Designing a minibinder against a PadR transcription regulator domain

The surface to be covered lies on a PadR N-terminal domain-containing transcription regulator from Bacillota. It combines helices bearing glycines, tyrosines and nonpolar side chains with loops rich in positive charge. The binder is a helical protein of 94 residues.

Target sequence: MAYNGGPMTEAMYYVLLALMRPNHGYQLMHAITEVSNDRLKMGPGTLYGVLSRMQKDGLILLAEDDGRRKTYQITPKGEHALRIEYGRLKALIEDSSILREVDEDE

Starting binder sequence: EESILELIEEAVENASLDESQRRLARYGLYRFFVYDEELAEELTDEELEELAEAIEEAVEEVAASEATEEDILEFFWNYYEEFMEEIEEERAAA

Predicted starting complex, target first:
Amino acid sequence: MAYNGGPMTEAMYYVLLALMRPNHGYQLMHAITEVSNDRLKMGPGTLYGVLSRMQKDGLILLAEDDGRRKTYQITPKGEHALRIEYGRLKALIEDSSILREVDEDE
Amino acid sequence: EESILELIEEAVENASLDESQRRLARYGLYRFFVYDEELAEELTDEELEELAEAIEEAVEEVAASEATEEDILEFFWNYYEEFMEEIEEERAAA
Repeated sequence: MAYNGGPMTEAMYYVLLALMRPNHGYQLMHAITEVSNDRLKMGPGTLYGVLSRMQKDGLILLAEDDGRRKTYQITPKGEHALRIEYGRLKALIEDSSILREVDEDE
Repeated sequence: EESILELIEEAVENASLDESQRRLARYGLYRFFVYDEELAEELTDEELEELAEAIEEAVEEVAASEATEEDILEFFWNYYEEFMEEIEEERAAA
């Protein structure tokens, strides 16, 4: 695991993925639903908690606050963490050959 | 909880909102302040007073603007976020 926060949760993964471009509160909840193909519908409290944790850990930063809207974006540290987790997940899938032999493989 | 529900209903009933705005404001307030798992935790009496002020401000801002549906939901997210930040600061200072 590359960053200090331990294993990345699915919620953290999708929030970071959605913040590869700057985004803000309510729209971010919508973006997460879309990028996950409706598999993850994040409520306000969960999103607030994940944003707060990731900001403390330096994975995201507050890019803009005009008093009406707070816009977040991923940091270089966050992008690095996201890419490490992507590689970990890819390795898990590649290691799962016995599951692929059961289902398909022609 | 029940007292938060009463705060929401009073604020929505007293505001100068049309039917569409009232329904959306009620839905947004319920989603951000009643059905949210983080806020479902217990609030102190002082925190409830702060919540009542935040709800009133959010509803007044909706009433004062020609906000779209998206704008209204973003307003409530912003008030939710500020309320949670204030609560966390107060609890950390205690």

The target's helices contribute G25, Y26, M29, P44, G45, L47, Y48 and L51, among others. Its loops supply H24, K41, R68 and R69, and its strands add K70 and Y72. All structures and binding changes here are computed rather than measured, and reflect how a structure prediction model rates each variant's interface. Each variant is made from the best design so far and compared with it, beginning with the starting binder, which the model cannot place reliably on the target.

1. The first variant combines E37T in a binder loop with E81M and E85L in helix 4. None of these glutamates has contacts that can be assigned. Predicted binding is reduced, and the starting design stays. The variant also lacks a dependable placement, so contacts cannot explain the result.

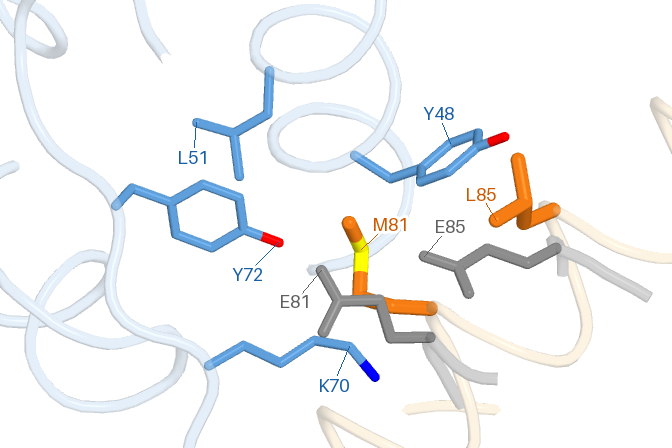
Binder replacements E81M and E85L, with old side chains in gray, new ones in orange, and target Y48, L51, K70 and Y72 in blue. These views use one predicted model apiece and draw its polar contacts as dashes; the text goes by what most predictions agree on, which may be fewer bonds.

2. L73M and Y80F both fall in the binder's helix 4, again with no known contacts beforehand. The modelled interface improves, and both replacements are kept. The binder now takes a definite position, with M73 against target Y26 and F80 over target P44 and G45. Removing the tyrosine hydroxyl may suit that small nonpolar patch, and flexible methionine may fit well against a ring, but their contributions cannot be separated.

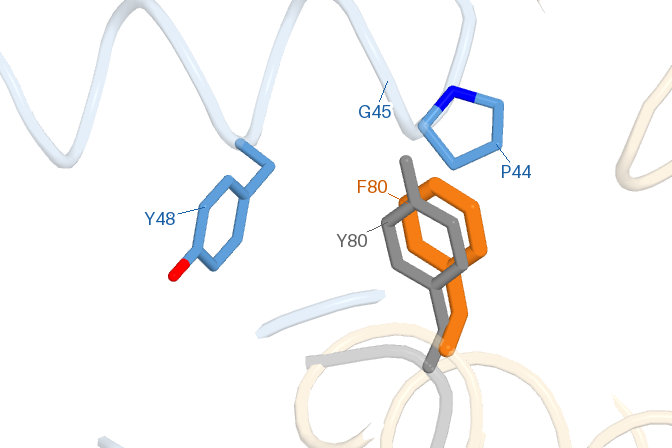
Binder Y80F beside target P44, G45 and Y48.

3. M73A and W77T shrink two helix 4 side chains. M73 rests on target Y26, while W77 spans target G25, M29, P44, L47 and L51. Predicted binding is greatly reduced, and the variant is discarded. The model no longer settles on a placement, probably because alanine and threonine cannot cover the same nonpolar surface.

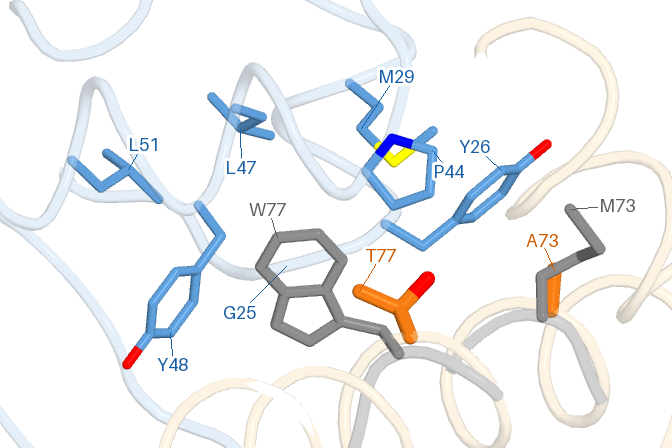
Binder W77T and M73A, laid onto the earlier design's pose, with target G25, Y26, M29, P44 and L47.

4. Also in helix 4, D71S replaces a residue with no regular target partner, and M84L replaces one that lies against target Y48. The modelled interface deteriorates, so neither is kept. The binder's placement becomes uncertain. Branched leucine may fit the tyrosine less well than methionine does, although the lost negative charge could matter too.

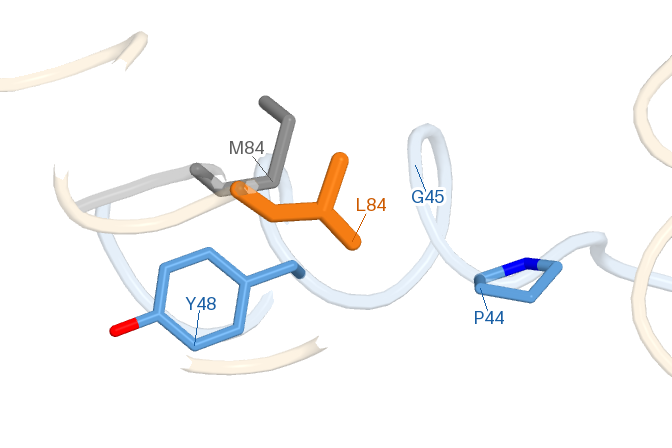
Binder M84L near target P44, G45 and Y48.

5. F75A and E88S shorten another pair in helix 4. F75 has no consistent contact, whereas E88 lies against target Y48 and hydrogen bonds to it. Predicted binding is essentially unchanged, and the variant is not adopted. Neither new residue holds a contact, which suggests that the E88 hydrogen bond is dispensable in this design.

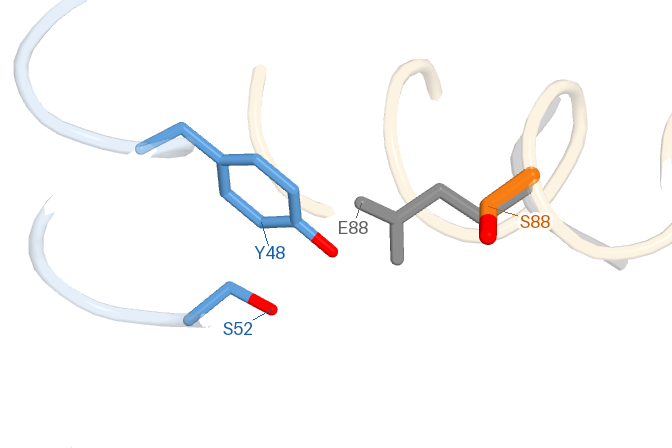
Binder E88S with target Y48 and S52.

6. E81M is now tested alone. The helix 4 glutamate touches target Y48 and K70 and hydrogen bonds to target Y72. The modelled interface stays about the same, and E81 remains. Methionine keeps only the Y48 contact, so its nonpolar packing may roughly make up for the interactions it gives up.

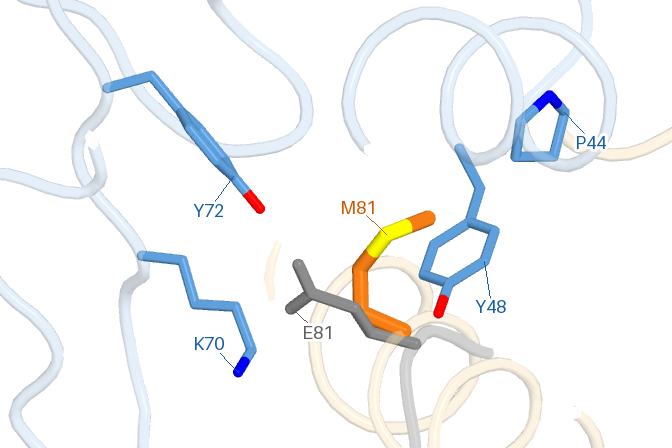
Binder E81M among target P44, Y48, K70 and Y72.

7. E81V replaces the same glutamate, while D36E lengthens a binder loop residue that touches target G43 and P44 and hydrogen bonds to the G45 backbone. Predicted binding is improved, making this the best design so far. E36 retains the P44 and G45 interactions, and V81 meets target Y48 and K70. Binder R31 gains a hydrogen bond to target Y26, binder F32 takes over from W77 against target M29, and binder E85 loses a salt bridge to target K70. The benefit may come from this resettling, with either replacement responsible.

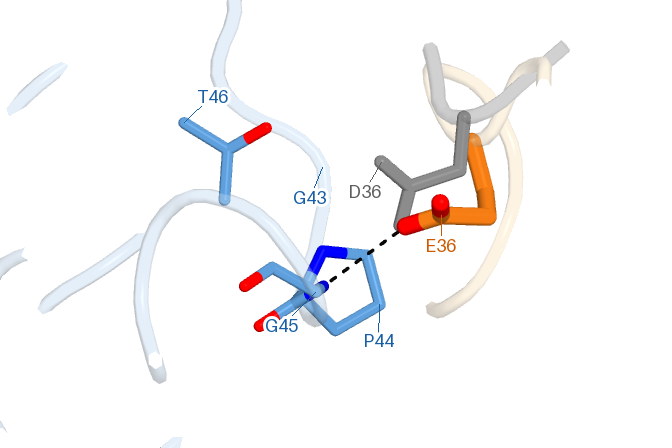
Binder D36E alongside target G43, P44, G45 and T46.

8. In helix 4, M73W enlarges the residue on target Y26, and E88A removes the side chain bonded to target Y48. The modelled interface deteriorates, and both are dropped. W73 reaches target G25, Y26 and M29, while A88 has no lasting contact. Despite gains elsewhere, binder R31, F32 and F33 lose their respective contacts with target Y26, M29 and P44, so the bulky ring may displace helix 2.

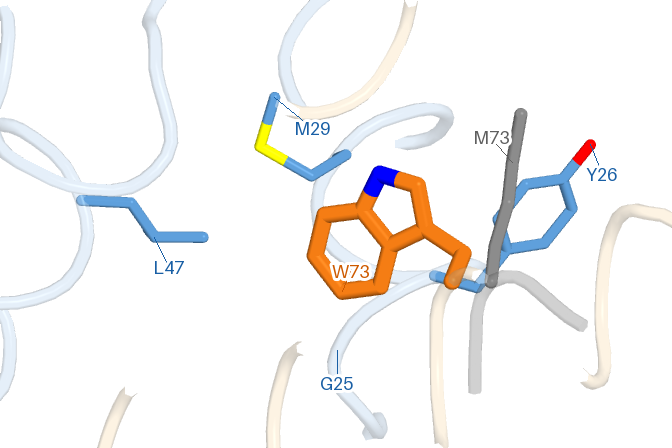
Binder M73W with target G25, Y26, M29 and L47.

9. R31W in helix 2 and M73S in helix 4 change two partners of target Y26: the arginine hydrogen bonds to it, and the methionine presses against it. Predicted binding is sharply reduced, and the variant is set aside. No reliable placement emerges. Serine may leave the tyrosine uncovered, or tryptophan may crowd it.

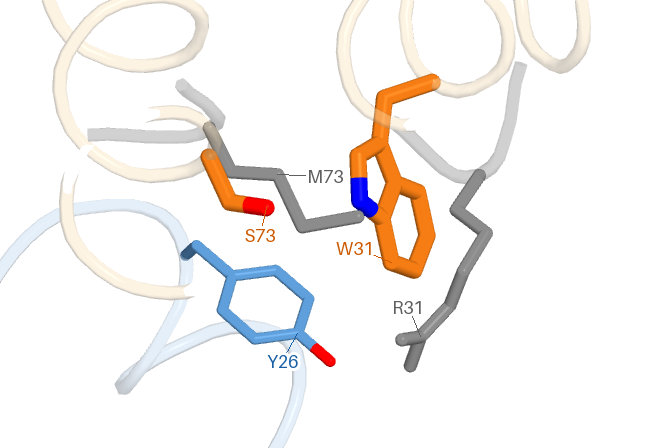
Binder R31W and M73S around target Y26, laid onto the earlier design's pose.

10. W77F alone puts a smaller aromatic ring in helix 4, where tryptophan contacts target G25, P44, L47, Y48 and L51. The modelled interface deteriorates severely, so W77 stays. Phenylalanine reaches only G25 and L47, and new contacts from binder Y35 and N78 do not compensate. This site appears to need the breadth of tryptophan's double ring.

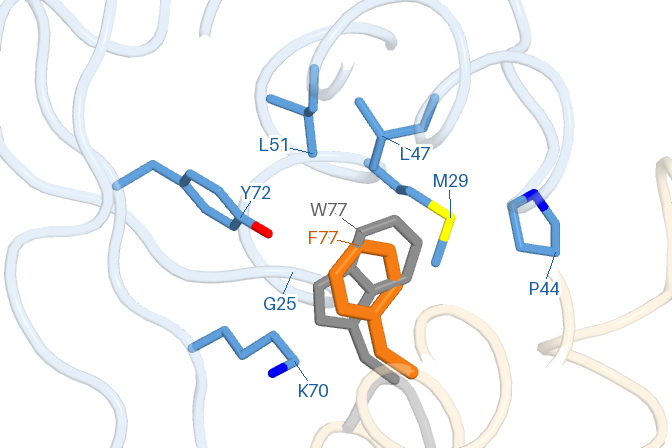
Binder W77F among target G25, P44, L47, L51 and Y72.

11. Y35N and E36K in the binder loop accompany E88Q in helix 4. Y35 lies against target K41, E36 engages target P44 and the G45 backbone, and E88 bonds to target Y48. Predicted binding is greatly reduced, and none is kept. N35 and K36 lose regular contact and Q88 only grazes Y48, although binder E38 gains a hydrogen bond to target T46. The charge reversal is a plausible cause, since lysine cannot accept a backbone hydrogen bond as glutamate does.

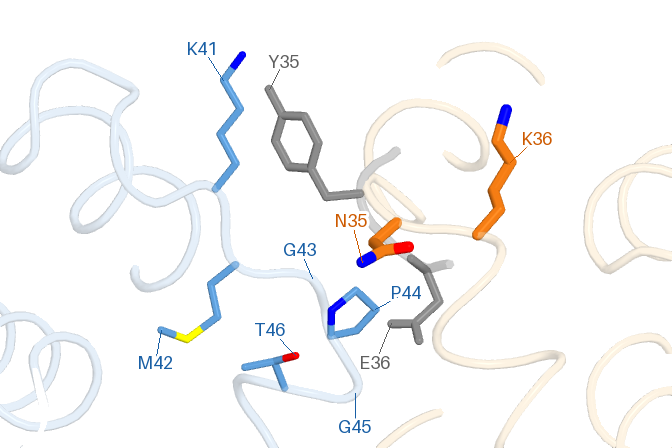
Binder Y35N and E36K beside the target stretch from K41 to T46.

12. E36N puts a shorter, neutral residue in the loop at target P44 and G45, and M73L changes the helix 4 contact with target Y26. The modelled interface deteriorates sharply, and the variant is discarded. The binder loses its defined position. Leucine at 73 also occurs in the unplaced starting design, hinting that methionine matters, but losing the acid at 36 may contribute as well.

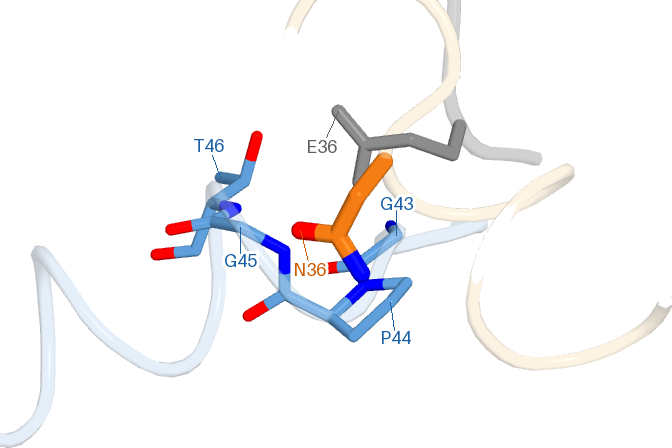
Binder E36N, laid onto the earlier design's pose, with target G43, P44, G45 and T46.

13. E88I alone replaces the helix 4 glutamate that touches and hydrogen bonds to target Y48. Predicted binding is reduced, so E88 stays. Isoleucine still touches Y48, and binder N78 gains a hydrogen bond to the target's G67 backbone. Because serine gives up the Y48 bond without evident cost in variant 5, the likelier problem is a branched, nonpolar side chain at this position.

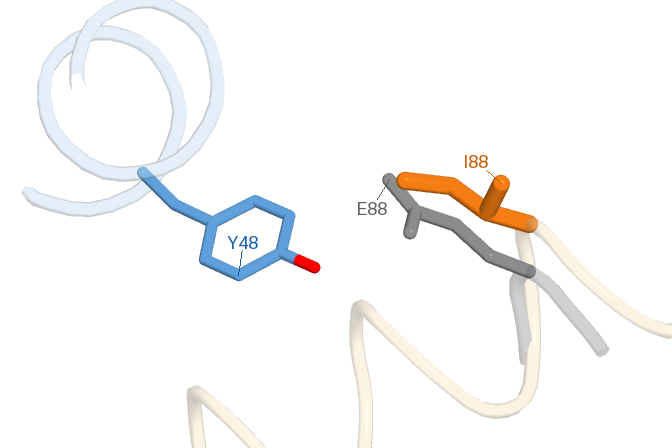
Binder E88I next to target Y48.

14. E36K, E74Q and E88L remove three binder acids. Loop residue E36 bonds to the target's G45 backbone, and E88 to target Y48. E74, in helix 4, nestles against target H24, G25 and Y26, hydrogen bonding to H24 and the backbone of Y26 and Q27. Predicted binding is greatly reduced, and all three acids stay. The variant cannot be placed with confidence. Carboxylates suit the exposed backbone NH groups where helices begin, which may be the role of E36 and E74, though no replacement is isolated here.

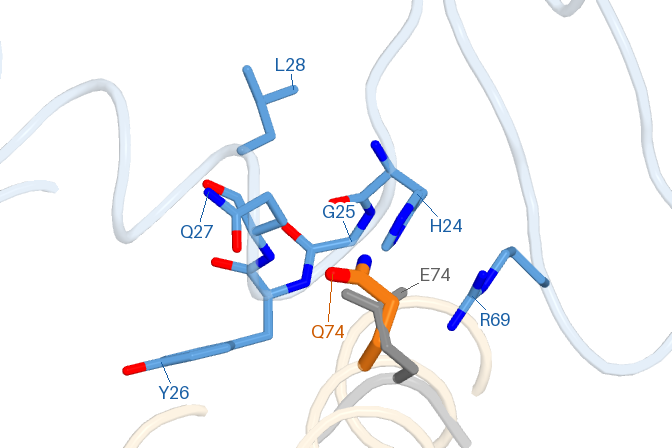
Binder E74Q, laid onto the earlier design's pose, with target H24, G25, Y26 and Q27.

15. E85D shortens a helix 4 acid that rests against target Y48. The modelled interface improves, and D85 is carried forward. Aspartate keeps the contact and adds a hydrogen bond to Y48, while binder E88 loses its own. The shorter side chain probably presents its carboxylate to the tyrosine hydroxyl at a better distance, with less flexibility to give up.

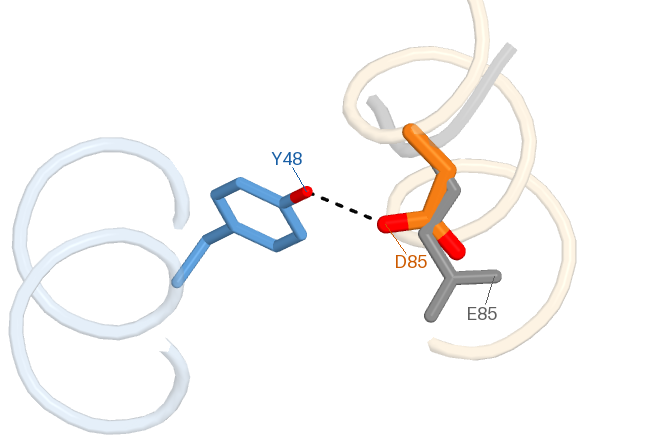
Binder E85D next to target Y48.

16. S65E and A67L in a binder loop come with F75I in helix 4. None of the old residues contacts the target consistently. Predicted binding is improved, and all three enter the best design so far. E65 forms a salt bridge with target R68, which I75 leans against and L67 lightly brushes. Binder D71 gains a salt bridge to target R69, and binder E74 gains a hydrogen bond to the target's G25 backbone and packing with Y26. Engaging the target's basic loop likely explains the gain, though no single replacement can be credited.

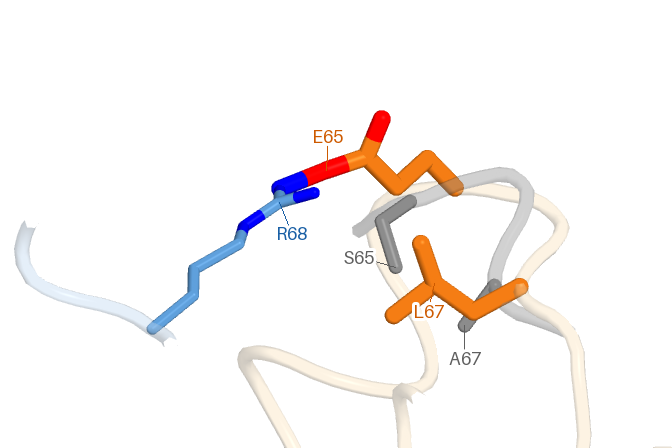
Binder S65E and A67L with target R68.

17. W77F is tested in this new setting, where the tryptophan touches target G25, M29, P44, L47, Y48, L51 and K70 and hydrogen bonds to Y72. The modelled interface deteriorates, and W77 is retained. F77 reaches only G25, P44 and L47, while binder F32 and F33 lose target M29 and P44, respectively. Phenylalanine probably underfills the site, and it has no ring NH to offer Y72.

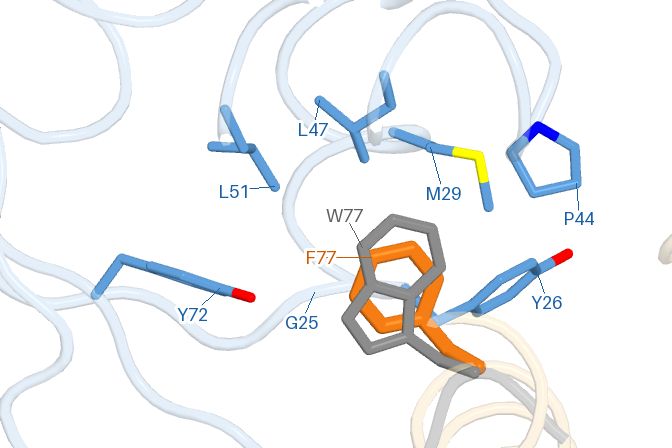
Binder W77F with target G25, M29, P44, L47 and Y72.

18. W77F, replacing that same broadly engaged tryptophan, is paired with E70D, at a helix 4 residue that only skims target H24 and R69. Predicted binding is greatly reduced, and neither is kept. D70 just grazes target Y26, and F77 meets only target G25 and L47. Binder F33 loses target P44, and binder E74 and E88 lose hydrogen bonds to target G25 and Y48. The loss exceeds that in variant 17, suggesting that the shorter acid adds a cost alongside F77.

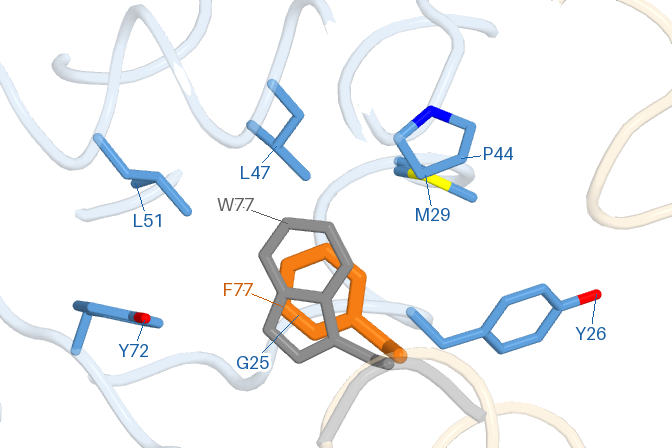
Binder W77F with target G25, Y26, P44, L47 and L51.

The best design overall is variant 16, which carries D36E, S65E, A67L, L73M, F75I, Y80F, E81V and E85D. Its predicted binding is greatly improved over the start, and its interface is modelled with confidence.

Final binder sequence: EESILELIEEAVENASLDESQRRLARYGLYRFFVYEEELAEELTDEELEELAEAIEEAVEEVAAEELTEEDIMEIFWNYFVEFMDEIEEERAAA

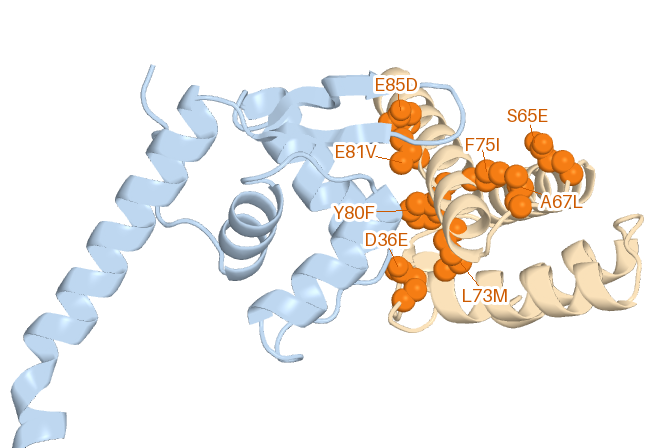
The whole final complex, with the target pale blue, the binder pale orange, and side chains that differ from the start as orange spheres.

The predictions favor a binder whose helix 4 carries most of the interface, centered on tryptophan at 77. Around it they favor nonpolar side chains: methionine at 73 against target Y26, phenylalanine at 80 over target P44 and G45, and valine at 81 and methionine at 84 against target Y48. Binder F32 and F33 extend this patch from helix 2.

At the edges, the predictions favor acids: binder E36 and E74 for the target's backbone, D85 and E88 for target Y48, and E61, E65 and D71 for target R68 and R69. They disfavor a smaller ring at 77 and isoleucine at 88. Less certainly, because the evidence comes from combined replacements, they also disfavor replacing the methionine at 73 or removing the negative charge at 36 or 74.